The target is the bacterial Death on curing protein.

Target sequence: MKHLSKEQMMYLHSMAVKKTGGLDGIRDEGLLDSALNSPFQSFAGEELYPSIQAKAARLGFSIIKNHPFLDGNKRIGMLAMMVFLEINGIQLECSDEDIVDIGLGIASGKYEDDYIIDWIISCSNNS

Starting minibinder sequence: SLLERAEKFLAEVRADGKPPSPWRDFFVDALEDFVEILKIAGGNPDDAEVFEIAFRIIKWQLNQ

In silico complex, binder last:
Amino acid sequence: MKHLSKEQMMYLHSMAVKKTGGLDGIRDEGLLDSALNSPFQSFAGEELYPSIQAKAARLGFSIIKNHPFLDGNKRIGMLAMMVFLEINGIQLECSDEDIVDIGLGIASGKYEDDYIIDWIISCSNNS
Amino acid sequence: SLLERAEKFLAEVRADGKPPSPWRDFFVDALEDFVEILKIAGGNPDDAEVFEIAFRIIKWQLNQ
């Protein structure tokens, strides 16, 4: 299973935010590290997020909830989720409105892992 | 090259006459920054797949 490295995440961050003359970048590097590692956590020898969809959902969720960047955490979280899915063979085809709704729903606490996983499945099986 | 494809697409997007929206502005900004990243870092083969996928996502979102 392919991972997003911290360096690759920083490239995605640069794409997701306007550069300013101010305090662009990482707000909390420990929280970024936590978000990048959270999809691969185990408990009692069992992966908490075993599927690609579950891992992608957790990645996006953790970036948005942990707020590791100064700006653009929702946008970066959704972009990272989509890139992670696609490097692992799952191509999302979903509307702009869905992506915005998912990102806002995560940030507000409206959507949890199960909802996000179901949404990923619906966007990757559009026949 | 990926840089050439990204620059061509950015020129097309700037000329397409579509109305601005917060989501479109986000992906236009993302495409502009992507082009600049490719000029600086685009020769690293370890990142090639990630960059190709990022470009595909940006294109798909801007073509909706």

Nothing here was measured: structures and outcomes alike are computed predictions.

The first trial makes the edit R56K in the starting design, which serves as the template, and predicted affinity is essentially unaltered. On the binder's third helix, Arg56 forms a salt bridge with target Glu86 and rests against Gln91. Lysine keeps only the bridge, suggesting that the charge matters more than the extra packing.

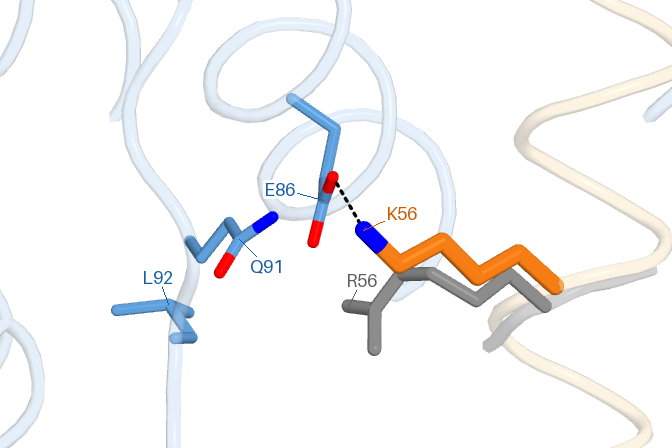
R56K beside target Glu86, Gln91 and Leu92, with the old side chain in gray, the new one in orange and target residues in blue. Each close-up shows one of several predicted models, with close polar atoms joined by dashes; the text counts only contacts that most of the models share.

Versus the template, the D29Y variant is predicted to be an equally good binder. Asp29, on the binder's second helix, only grazes target Lys18, whereas tyrosine lies along Met15 through Lys18 and hydrogen-bonds to the backbone of Lys18 and Lys19. The added contacts bring no evident benefit, and Asp29 stays.

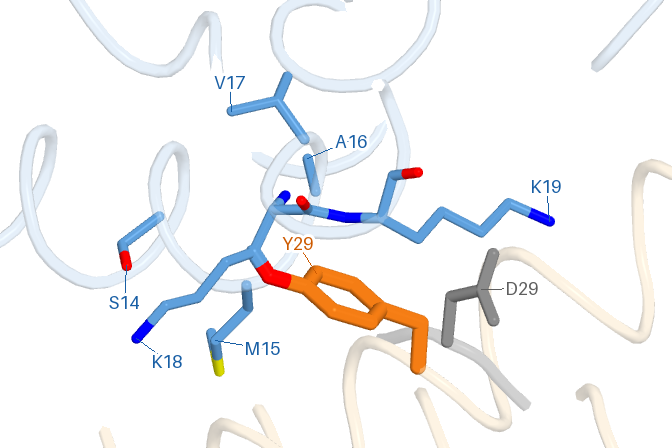
D29Y with target residues Ser14 through Lys19.

For D33F/I53N, predicted affinity is down. In the template, Asp33 brushes target Ser14, Met15 and Val17, while Ile53 sits against target Val83, Glu86 and Ile87. The variant cannot be placed reliably on the target, so neither the added bulk nor the lost hydrophobic surface can be singled out.

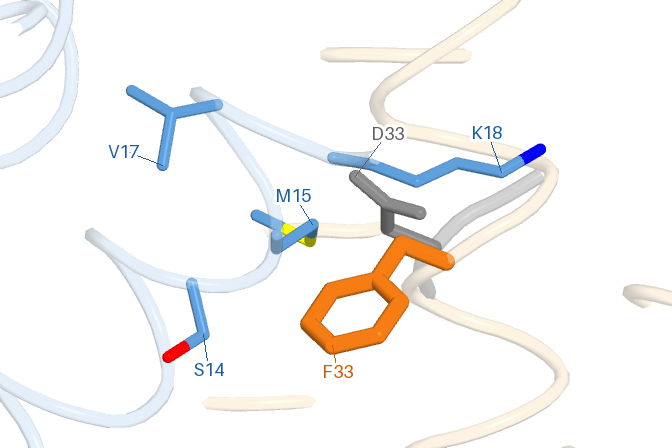
D33F with target Ser14, Met15, Val17 and Lys18.

With D33L/D47H, computed affinity is compromised. Besides binder position 33, this trial alters Asp47 on the third helix, which hydrogen-bonds to target Gln8 close to the like-charged Glu7. The modelled complex is too uncertain to show what either replacement does.

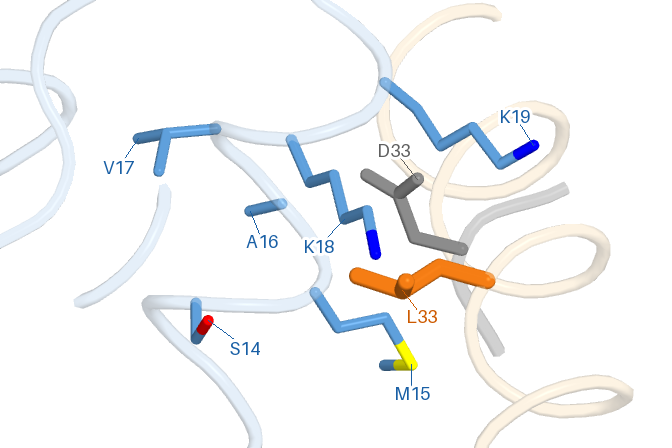
D33L with target residues Ser14 through Lys19.

Against the template, D47K/I57R is expected to be the weaker binder. No dependable arrangement emerges for it. Lysine might in principle complement target Glu7, but binder Ile57 lies on target Met82 and Val83, a nonpolar patch where burying an arginine could be costly.

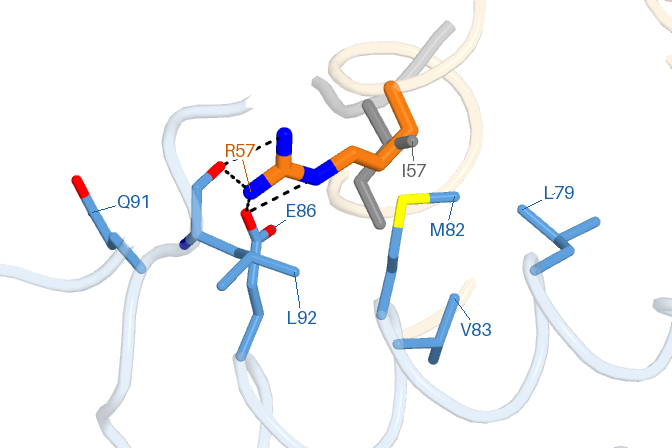
I57R with target Leu79, Met82, Val83 and Glu86.

D33I/F34W sends predicted affinity down. Binder Phe34 leans on target Met15, which the neighboring Asp33 also brushes. Enlarging both side chains may crowd that spot, although the variant's placement is too doubtful to confirm this. The starting design remains the template.

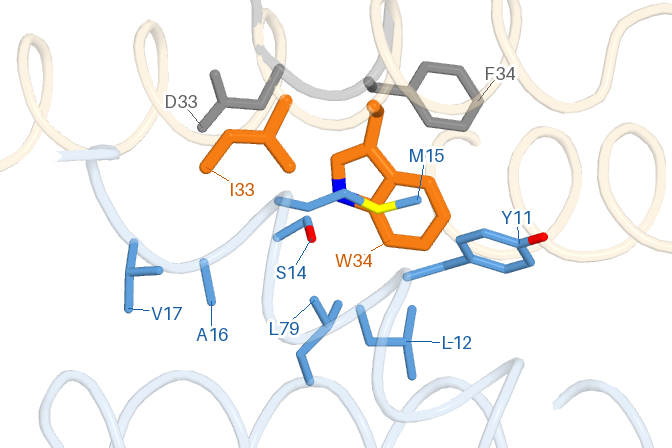
D33I/F34W laid onto the earlier design's pose, with target Tyr11, Ser14, Met15 and Val17.

For D33N/W60R, predicted affinity is greatly improved. Binder Asn33 settles against target Met15 and hydrogen-bonds to the backbone of Met15 and Val17; its amide can donate hydrogen bonds, as a carboxylate cannot. On the third helix, Trp60 lies against target Glu93 and Cys94, and the arginine replacing it forms salt bridges with Glu86 and Glu93. Binder Gln61 gains a hydrogen bond to the target's Cys94 backbone, while some contacts lapse, including the hydrogen bond from binder Trp23 to target Asp96. Either edit could account for the gain, and both enter the template.

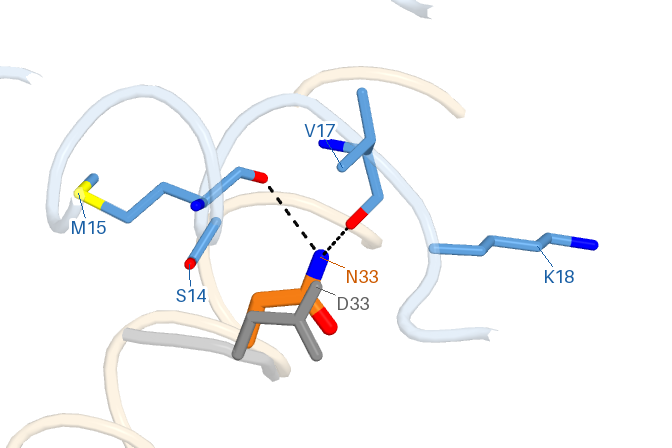
D33N with target Ser14, Met15, Val17 and Lys18.

Versus this new template, I37R is predicted to be a much weaker binder. Ile37, on the second helix, fits against target Tyr11, Ser14 and Met15. Arginine finds no lasting partner, and the binder shifts, drawing its Trp23 away from target Asp96 and Val100. Compact hydrophobic packing here appears to hold the helix in register.

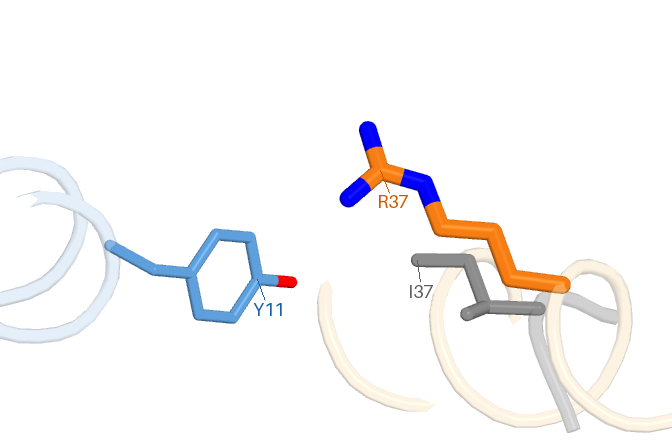
I37R beside target Tyr11, with the old binder laid onto the new pose.

Computed affinity for D46N/I53T is flat, and the template stands. Binder position 46 keeps its backbone hydrogen bond to target Gln8, which seems indifferent to this side-chain swap. Binder Thr53, branched like isoleucine, still meets target Val83, Glu86 and Ile87, so some polarity appears tolerable there.

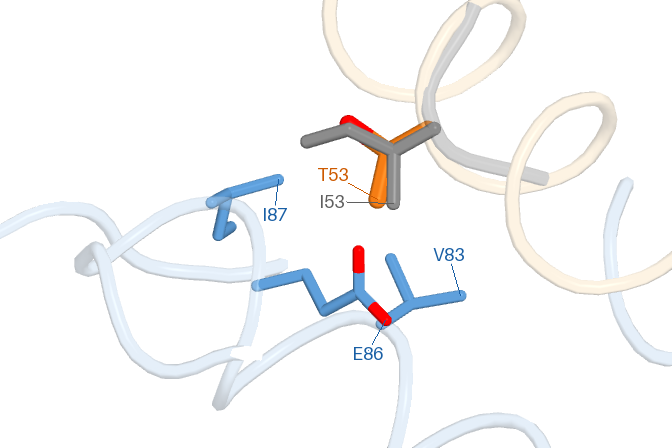
I53T with target Val83, Glu86 and Ile87.

With I57Q/R60M, predicted affinity is severely compromised. Binder Ile57 covers target Met82, Val83 and Glu86, but glutamine only skims Met82 and Glu86. Uncharged Met60 forfeits the salt bridges to target Glu86 and Glu93, and binder Gln61 loses its bond to Cys94. Packing and charge pairing fail together, so their shares cannot be separated.

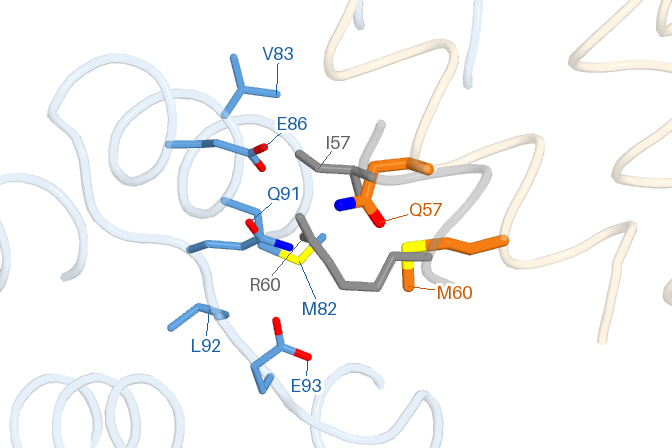
I57Q/R60M with target Met82, Val83, Glu86 and Glu93.

Compared with the template, N33I/I37Y is expected to bind far more weakly. Binder Ile33 touches target Met15, Lys18 and Lys19 but has no amide with which to bond to the backbone. Binder Tyr37 retains target Tyr11 while giving up Ser14 and Met15, and binder Ala54 also leaves Met15. The fit around that methionine seems to need more than nonpolar bulk.

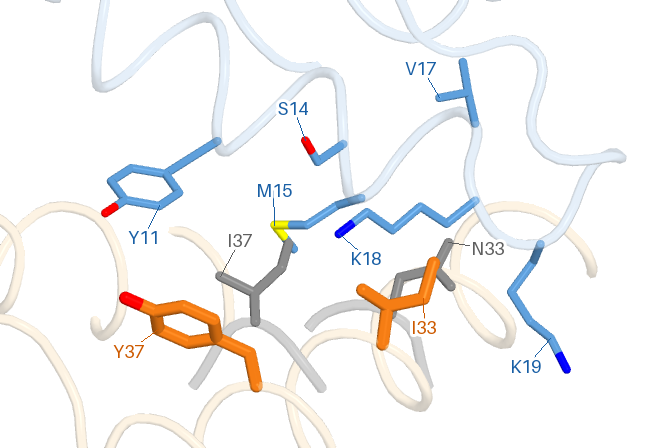
N33I/I37Y with target Tyr11, Ser14, Met15, Lys18 and Lys19.

For W23H/F26E, predicted affinity is sharply down. Early in the template's second helix, Trp23 rests on target Asp96 and Val100, and Phe26 on target Ala16 and Arg75. Neither replacement holds a steady contact, even though glutamate might have paired with Arg75. The binder moves, and its Asn33 loses the hydrogen bonds to the target backbone.

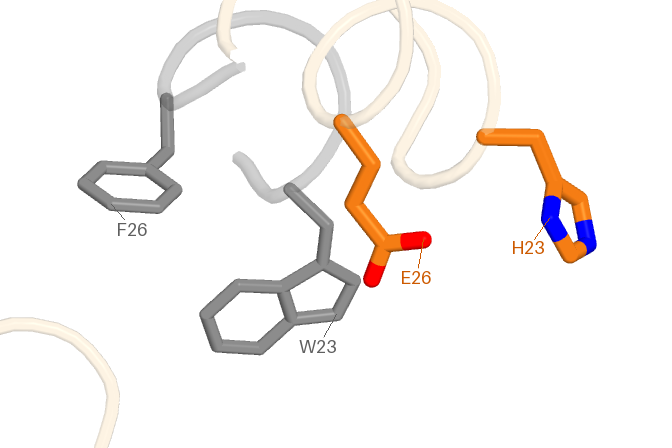
W23H/F26E, with the old binder laid onto the new pose and no target residue near enough to draw.

With D47S/R60E, modelled affinity is compromised. Binder Ser47 removes a negative charge near target Glu7 and trades the Gln8 hydrogen bond for contact with Tyr11. Binder Glu60, however, faces target Glu86 with a like charge in place of the salt bridges, and binder Gln61 releases the Cys94 backbone. The charge reversal is the likelier cause, though it is not tested alone.

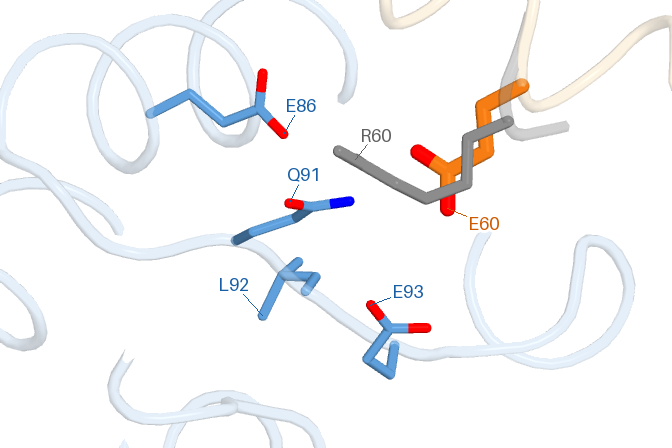
R60E with target Glu86, Gln91, Leu92 and Glu93.

Versus the template, D47L is predicted to be the stronger binder. Leucine gives up the hydrogen bond to target Gln8 and instead nestles against Glu7, Gln8 and Tyr11. Nearby, binder Ala41 reaches target Tyr11 and binder Val50 reaches target Leu12. Relief of repulsion and added nonpolar packing probably outweigh the lost bond, and Leu47 joins the template.

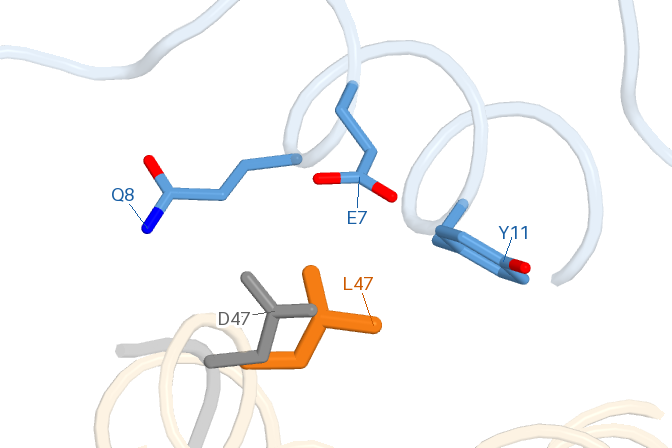
D47L with target Glu7, Gln8 and Tyr11.

A11E leaves predicted affinity flat. This position lies on the binder's first helix, where neither alanine nor glutamate keeps in contact with the target. The edit is not carried forward.

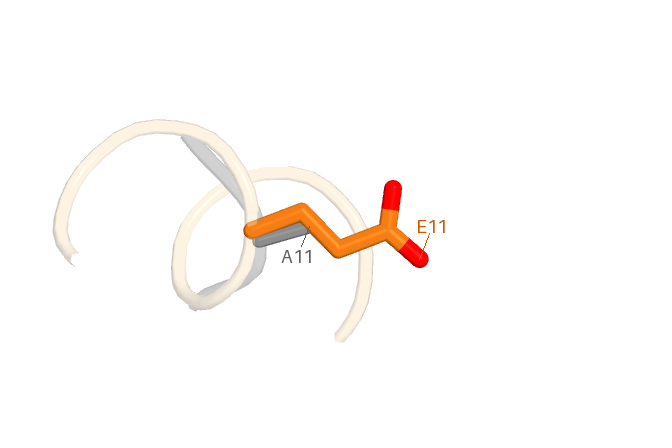
A11E, with no target residue near enough to draw.

For A54V/Q64R, expected affinity is compromised. Binder Val54 still meets target Met15, as alanine does, but takes more room. At the binder's terminus, Gln64 hydrogen-bonds to target Asp96, whereas arginine merely grazes Cys94. Binder Val50 also parts from target Leu12, and binder Gln61 from the Cys94 backbone. Crowding, the lost polar contacts or both may be responsible.

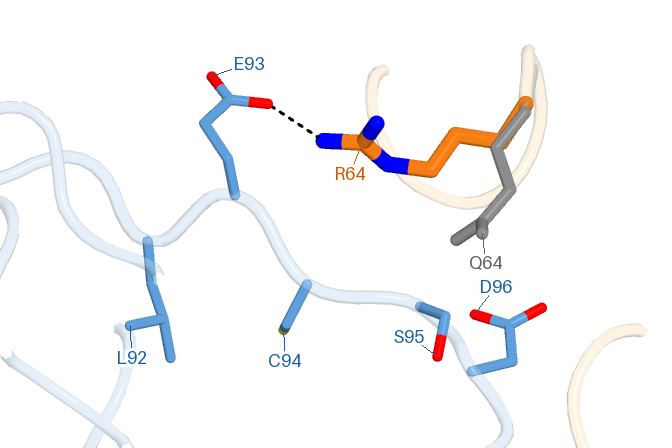
Q64R with target residues Leu92 through Asp96.

Against the template, W23G is predicted to be a much stronger binder. Binder Trp23 lies on target Asp96, Ile99 and Val100, and glycine scarcely reaches that surface. Yet binder Phe26 now meets target Ile99, binder Asp29 forms a salt bridge with target Arg75, and binder Glu32 rests on target Lys19. Removing the large ring plausibly lets the second helix seat better along its length. Gly23 enters the template.

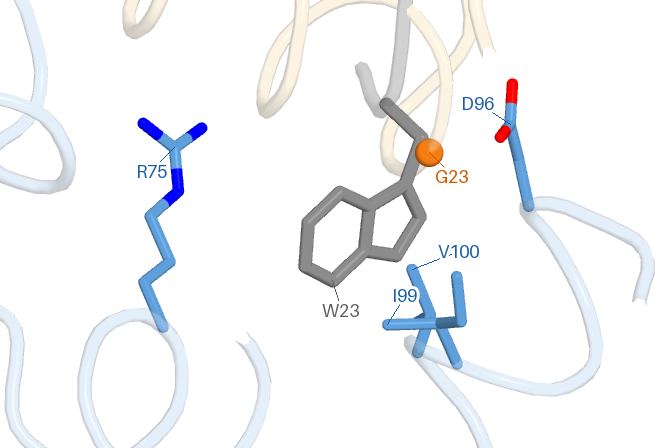
W23G with target Arg75, Asp96, Ile99 and Val100.

For E32D, computed affinity is level with the template's. The shorter aspartate keeps the contact with target Lys19 and adds a salt bridge to it. The pairing brings no clear advantage, perhaps because water competes for both charges, and the binder retains Glu32.

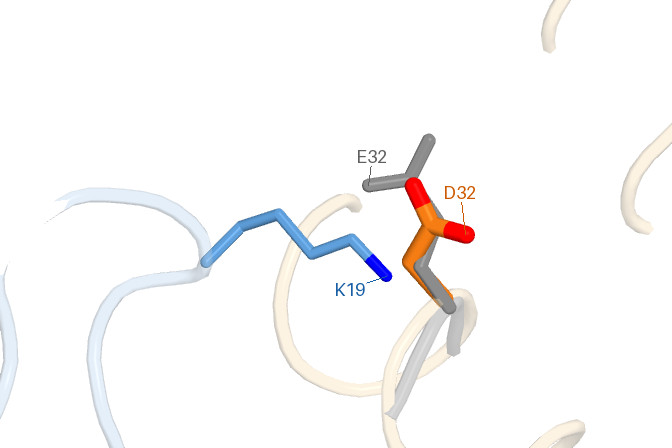
E32D beside target Lys19.

The best design overall carries W23G/D33N/D47L/W60R and is predicted to bind far better than the start, with a confidently modelled interface.

Final sequence: SLLERAEKFLAEVRADGKPPSPGRDFFVDALENFVEILKIAGGNPDLAEVFEIAFRIIKRQLNQ

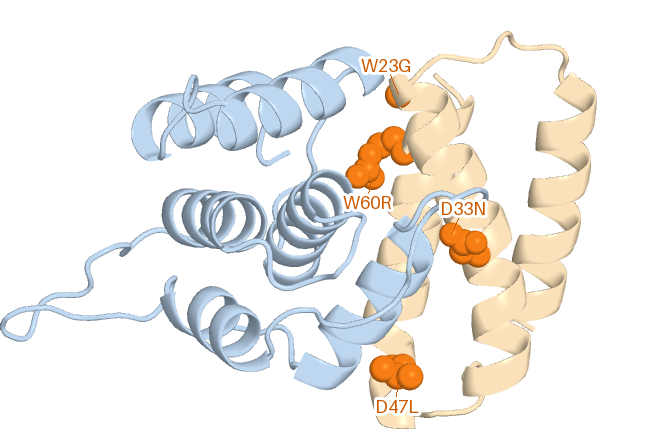
The whole final complex, with the target in pale blue, the binder in pale orange and the side chains that differ from the start as orange spheres.

The predictions favor a binder whose second and third helices lay well-fitted nonpolar side chains on this target. Binder Phe34, Ile37 and a small Ala54 gather around target Met15, Leu47 covers target Glu7, Gln8 and Tyr11, and Ile57 covers target Met82 and Val83. Binder Phe26 and Phe27 reach target Ile99, with glycine preferred over tryptophan at position 23.

Around this core, the favored polar groups are an amide at binder position 33 for the target backbone near Met15, and positive charges at 56 and 60 for the acidic patch around target Glu86, although Asn33 and Arg60 are supported only by paired edits. Binder Asp29 pairs with target Arg75, and Gln61 and Gln64 bond to the target's Cys94 backbone.

The predictions disfavor arginine at binder position 37 and aspartate at 47. Less directly, they also argue against bulky nonpolar residues at 33, polar or charged ones at 57, and acids at 26 or 60. Additional contacts do not by themselves raise predicted affinity, and a side chain is best judged by how it lets the rest of the interface fit.